Q: How can a binder grip a site where greasy side chains lie among charged and polar ones? Covering the first kind is favorable, but burying the second costs them their water.

A: It needs nonpolar surface that fits the greasy parts, and partners for the polar groups it covers. Which proteins are involved?

Q: The target is a dinitrogenase iron-molybdenum cofactor biosynthesis domain-containing protein from Eggerthellaceae: MRIAVASEGLDVSSHFGCCTNFNFYQVENGELVDSRNLPSQGHLCGSQANFLRQIEVKVLLCGTISEKDAESMKAAGITVVQGAEGRAITAADNYLKQASAEELAALG

The starting binder is a nanobody: EVQLVESGGGLVQPGRSLTLSCAASGFTVSTNYMGWYRQAPGKQRELVAAIWLNYREYADSVKGRFTISRDNAKNSIYLQMNSLRPEDTALYYCAAWVFDDDPWYWGQGTQVTVSS

Structure prediction before any mutation:
């Protein structure tokens, strides 16, 4: 299962709607074991949620996100975590450090 | 050095088919996000189809008519274009997202012209 970070290159994007790419992290045993970078597509609203769902993202980390986009992610089964900043990998690591054992098992 | 070389464009009649090819070097197509983009005169470049692992995406205007595929042994991607329309006339680019920081690579493009 994957964590996605809405990004500008290797840094968290301050606004989800302005991100240029996603950094994706595969999680095993509470650790990041693989990373990928994919471009943000010029999708209509809602198509980003479908894209992230299809590539098995369970958690989206972002700076700020509109209520409409957050609802689209939730409808796709994606947990949205706001308030991330700095390096994308650091944001993902911080999320994992705070996650409960049950939440980590759910990520896979 | 990353390079993308498109081929297969040409002049065809409406309703006919073409296959575009993109040969890649400097990286492997099997794990990298790649796509076909097109730019018609007076319009912005737009996504036509994308491929990454088992994920495929198509622009609404080409769904059901175009198919993106990958051949890992030839390190290439393809675009099968069926039922071509005059509106498909454009310069078609192969693109790859290869690196984390400065990731986009583009071919020079191959022209597709659909007219009677």
């Amino acid at each position: 299962m994957r964590i996605a970070v809405a990004s500008e290159g290797l840094d968290v994007s301050s606004h989800f709607g302005c991100c240029t790419n996603f950094n994706f992290y595969q999680v095993e045993n509470g650790e990041l074991v693989d990373s990928r970078n994919l471009p943000s597509q010029g999708h209509l609203c809602g198509s980003q949620a479908n894209f992230l769902r299809q590539i098995e993202v369970k958690v989206l980390l972002c700076g700020t996100i509109s209520e409409k986009d957050a609802e689209s992610m939730k409808a796709a089964g994606i947990t949205v975590v706001q308030g991330a900043e700095g390096r994308a990998i650091t944001a993902a690591d911080n999320y994992l450090k705070q996650a409960s054992a049950e939440e980590l098992a759910a990520l896979g | 050095e990353v390079q993308l070389v498109e081929s297969g464009g040409g002049l065809v009649q409406p309703g006919r088919s073409l296959t575009l090819s993109c040969a890649a070097s400097g990286f492997t197509v099997s794990t990298n996000y790649m796509g076909w983009y097109r730019q018609a005169p007076g319009k912005q470049r737009e996504l036509v189809a994308a491929i990454w692992l088992n994920y495929r995406e198509y622009a609404d205007s080409v769904k059901g008519r175009f198919t993106i595929s990958r051949d890992n042994a030839k390190n290439s991607i393809y675009l099968q274009m069926n039922s071509l329309r005059p509106e498909d006339t454009a310069l078609y680019y192969c693109a790859a997202w290869v690196f984390d920081d400065d990731p986009w690579y583009w071919g020079q493009g191959t022209q597709v012209t659909v007219s009677s």

How should I read your answers?

A: Every structure and outcome here comes from computation rather than measurement. Numbering is sequential along each chain, not by an antibody scheme. Each variant is made from, and compared with, the best design so far, called the reference.

Q: What does W97V do in the binder's CDR3 loop?

A: W97 lies against target N21, N37, L38 and P39, and hydrogen-bonds to both the backbone and side chain of N37. With valine, predicted binding is weaker. No reliable pose emerges, but valine probably falls short because it covers less surface and its side chain cannot donate a hydrogen bond.

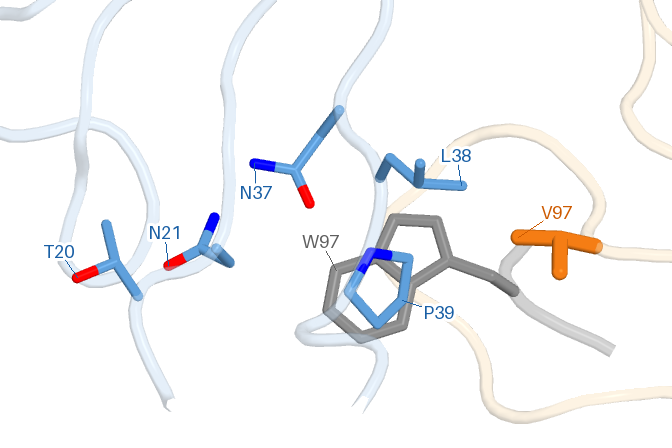
W97V near target T20, N21, N37, L38 and P39, with the old side chain gray, the new one orange and target residues blue. Here and below, any dashes link polar atoms that lie close in one sampled model; a bond that most other predictions lack is treated as absent in the text.

Q: And Y55F, in CDR2?

A: Y55 rests on the target's helical residues F51, Q54 and I55. The variant is a poorer predicted binder, and its placement is uncertain. Only a hydroxyl is removed, and the contacts do not explain why it matters.

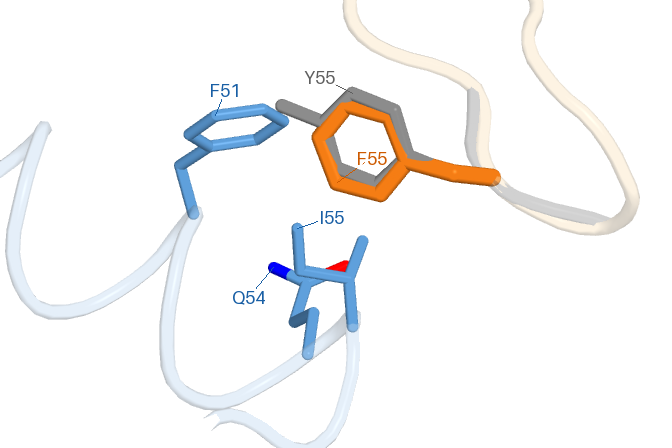
Y55F laid onto the reference pose, beside target F51, Q54 and I55.

Q: What about L53E/P103E?

A: L53 in CDR2 grazes target R2, while P103 in CDR3 has no lasting contact. The modelled interaction gets much stronger, and this variant becomes the reference. E53 forms a salt bridge with R2, whereas E103 finds no steady partner. The pose also shifts: binder W52 gains target F24 and F51, and binder F99 gains R36. Meanwhile binder Y33 leaves P39, and W97 loses N21 and its bond to the N37 side chain. Pairing a carboxylate with arginine is a plausible cause of the gain, though neither swap is tested alone.

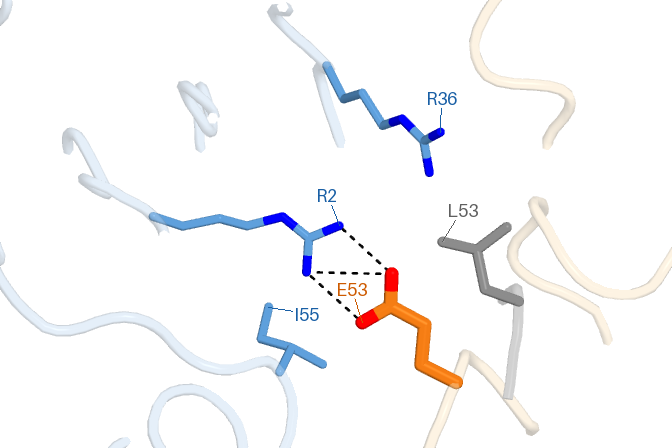
L53E with target R2, R36 and I55.

Q: How does D102T fare?

A: D102 in CDR3 lightly brushes target N37. The swap is predicted to be damaging. Threonine makes no steady contact, perhaps because its branched side chain is less suited to reaching that amide.

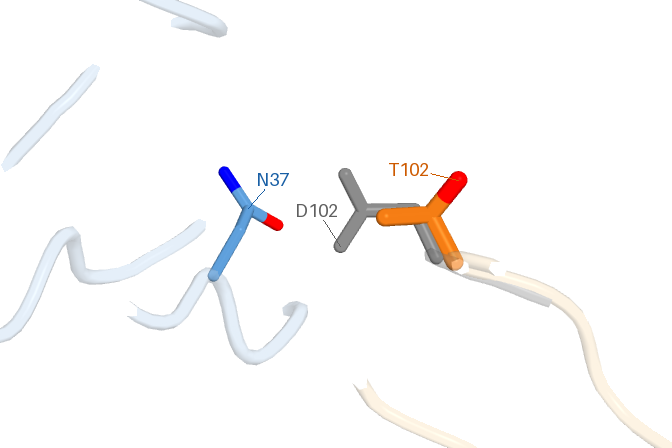
D102T beside target N37.

Q: And next door, D101Y?

A: Binder D101 touches target L10 in the starting design but has no regular partner in the reference. Tyrosine is predicted to be tolerated, with no clear gain, so the reference keeps aspartate. The ring finds no partner either, suggesting that this position now lies outside the interface.

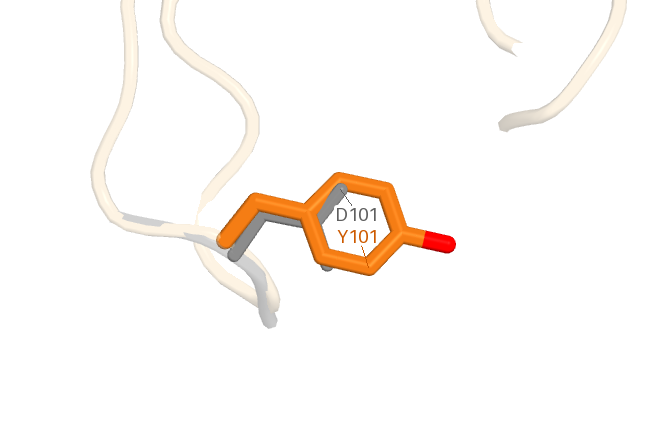
D101Y, with no target residue near enough to draw.

Q: What happens with T31Q/Y33Q in CDR1?

A: T31 has no persistent contact, and Y33 leans on target L38. Predicted binding is weaker. Q31 just reaches target R36, while Q33 still meets L38 and hydrogen-bonds to target H43. That bond may be poor compensation for losing a broad ring against leucine, although this pair alone cannot assign the blame.

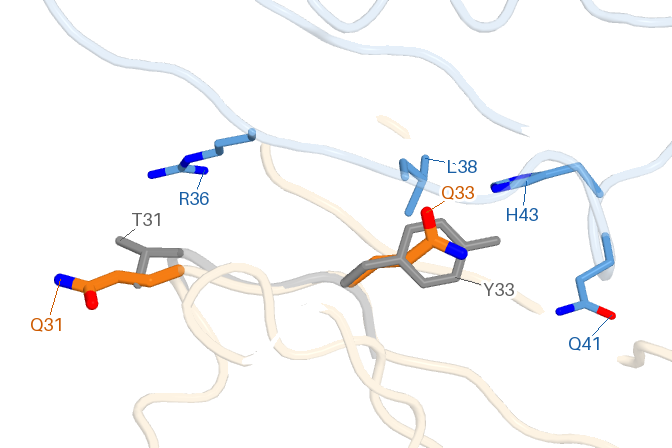
T31Q/Y33Q with target R36, L38, Q41 and H43.

Q: What about W52E/F99E?

A: W52 in CDR2 sits among target F24, L38, F51 and I55, a hydrophobic patch spanning strands and helix. F99 in CDR3 lies along the target strand at R36, N37 and L38. This is a far poorer predicted binder, with no dependable pose. Burying charge on greasy surfaces is probably costly, and either swap could be responsible.

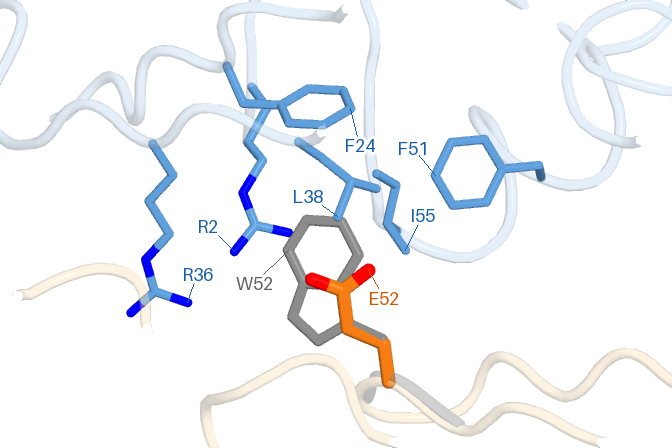
W52E laid onto the reference pose, among target R2, F24, R36, L38, F51 and I55.

Q: What does W104T do?

A: W104, toward the end of CDR3, presses against Q41 in a target loop. The modelled interaction gets much weaker, and the binder cannot be placed reliably. Threonine is presumably too small to replace the flat indole against that glutamine.

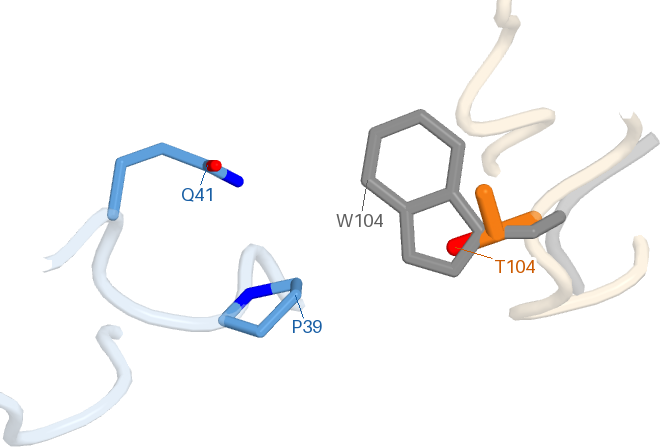
W104T near target P39 and Q41.

Q: And R56T/W97M?

A: R56 in CDR2 skims target Q54. Binder W97 covers L38 and P39 and still bonds to the N37 backbone. The pair is predicted to be severely damaging, leaving no trustworthy pose. Methionine, like valine, lacks tryptophan's ring and side-chain donor, which may explain the loss, though R56T could contribute.

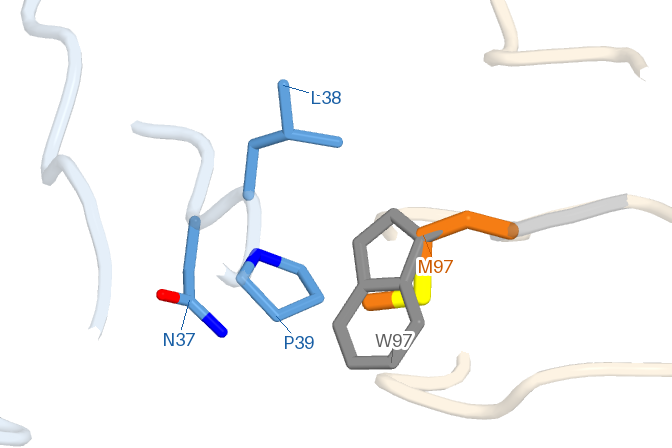
W97M laid onto the reference pose, with target N37, L38 and P39.

Q: What does Y33Q do by itself?

A: It again removes the binder's ring from target L38. Predicted binding is much weaker. Q33 touches L38 and now hydrogen-bonds to target Q41, so a polar link apparently cannot replace the aromatic surface. The milder loss with T31Q/Y33Q suggests that Q31 cushions the change.

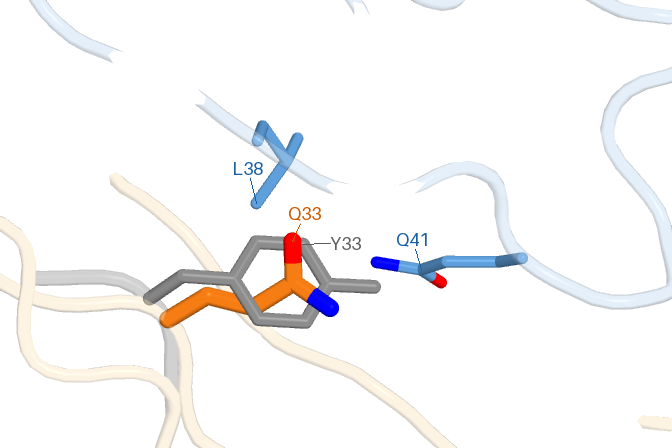
Y33Q beside target L38 and Q41.

Q: How about Y33T/F99Q?

A: Both binder rings touch target L38, and F99 also lies over R36 and N37. The result is a much poorer predicted binder whose pose is unresolved. Smaller polar side chains probably leave this strand poorly covered, but their effects cannot be separated.

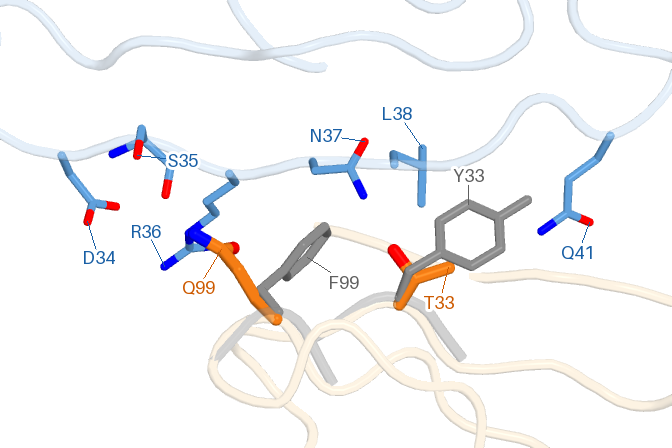
Y33T/F99Q laid onto the reference pose, with target D34, S35, R36, N37, L38 and Q41.

Q: And F99Y?

A: This adds a hydroxyl to the binder ring lying along target R36, N37 and L38. The modelled interaction gets far weaker. With no credible pose, the contacts offer no explanation, though the hydroxyl may lack room or a bonding partner.

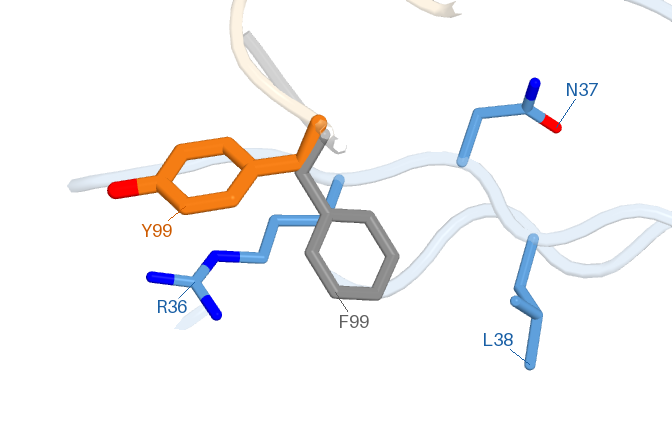
F99Y laid onto the reference pose, along target R36, N37 and L38.

Q: What happens with W52Q?

A: Binder W52 occupies the patch formed by target F24, L38, F51 and I55. Glutamine is predicted to be highly damaging, and no convincing pose remains. Because glutamine is neutral, losing hydrophobic bulk seems enough to do harm here, even without adding charge.

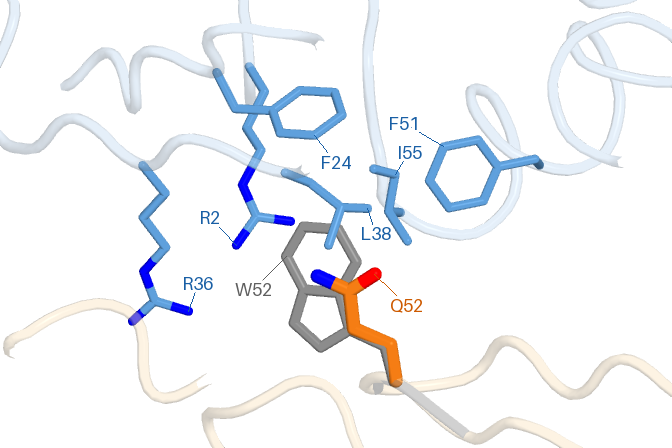
W52Q laid onto the reference pose, among target R2, F24, R36, L38, F51 and I55.

Q: And T31E/W52L?

A: Binder T31 has no steady partner, while W52 covers that same patch. Predicted binding is about the same, so the reference stands. L52 keeps target F51 and I55 but not F24 or L38. E31 grazes target R36, and binder E53 gains a salt bridge to that arginine. Leucine probably preserves enough greasy contact where glutamine and glutamate do not, although the new charge pairing may mask a cost.

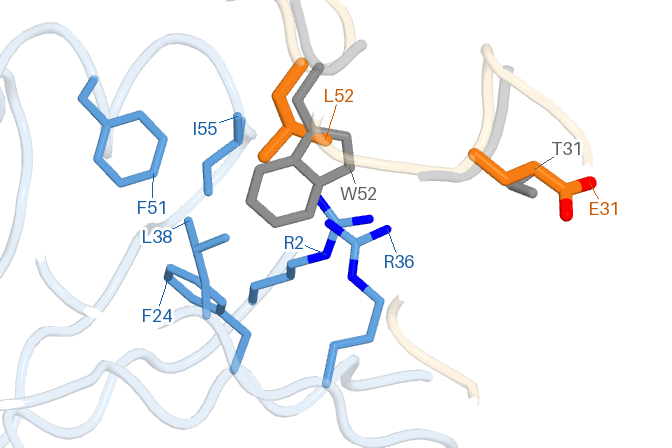
T31E/W52L with target R2, F24, R36, L38, F51 and I55.

Q: What about N54D/Y55R in CDR2?

A: Binder N54 only brushes target Q54, and Y55 rests on target F51 and Q54. Predicted binding is far weaker, with no well-defined pose. Arginine may be a poor substitute for an aromatic ring against the helix, but the new aspartate could also be at fault.

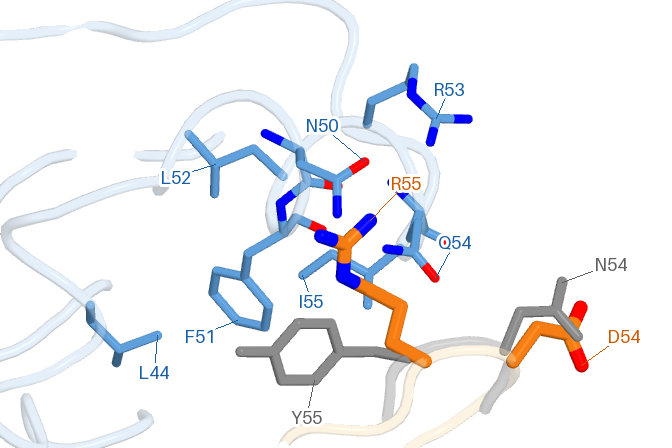
N54D/Y55R laid onto the reference pose, near target L44, N50, F51, L52, R53, Q54 and I55.

Q: How does D102N fare?

A: Binder D102 makes only glancing contact with target N37. The swap is predicted to be advantageous and joins L53E/P103E in the reference. N102 hydrogen-bonds to N37, and binder Y33 gains a hydrogen bond to target Q41. Unlike threonine, asparagine keeps aspartate's shape, and it can donate as well as accept hydrogen bonds, which probably suits the target amide.

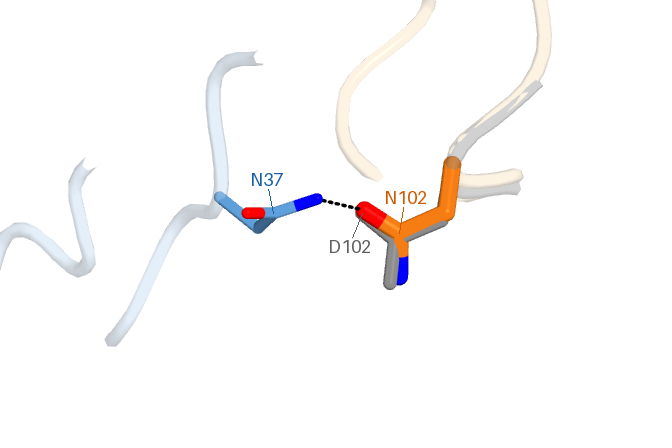
D102N beside target N37.

Q: What does W104T do in this reference?

A: Binder W104 still lies against target Q41. Once again the variant is a far poorer predicted binder. T104 has no lasting contact, and hydrogen bonds disappear from binder Y33 and Y37 to Q41, and from binder E57 to target H43. The tryptophan therefore seems to support a wider network around this target loop.

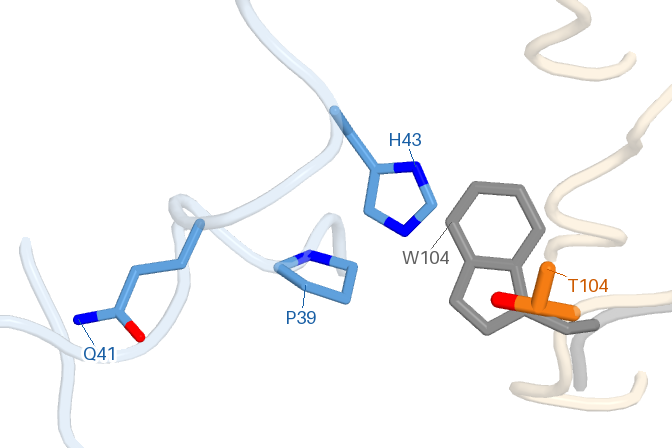
W104T with target P39, Q41 and H43.

Q: Which design comes out best overall?

A: The one carrying L53E/D102N/P103E: EVQLVESGGGLVQPGRSLTLSCAASGFTVSTNYMGWYRQAPGKQRELVAAIWENYREYADSVKGRFTISRDNAKNSIYLQMNSLRPEDTALYYCAAWVFDDNEWYWGQGTQVTVSS

It is a far better predicted binder than the starting design, although confidence in its modelled interface is only moderate.

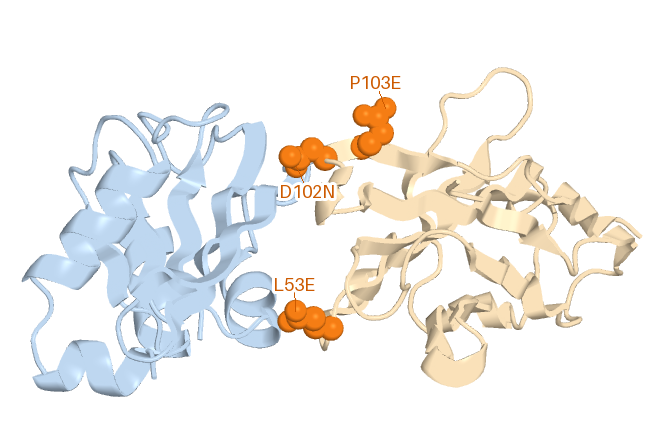
The whole final complex, with the target pale blue, the binder pale orange and the side chains changed by L53E/D102N/P103E as orange spheres.

Q: So what does this target want from a binder?

A: The predictions favor a largely aromatic center with matched polar partners around it. Binder Y33, W97 and F99 surround target L38, with W97 also bonding to the N37 backbone. Y55 covers target L44, F51 and Q54, and W104 lies against Q41. Binder position 52 appears to need a hydrophobic side chain facing F51 and I55: tryptophan, or leucine at least alongside T31E.

Around that center, they favor glutamate at binder position 53 facing target R2, a swap seen only together with P103E, and asparagine at 102 facing target N37. The target loop is held by hydrogen bonds from binder Y33 and framework Y37 to Q41, and from E57 to H43. Binder position 101 has some freedom.

They argue against shrinking W97 or W104, putting polar or charged side chains in place of the central rings, and using threonine at 102. Even tyrosine and phenylalanine are not interchangeable here, since predicted binding is stronger with the hydroxyl at binder position 55 and without it at 99.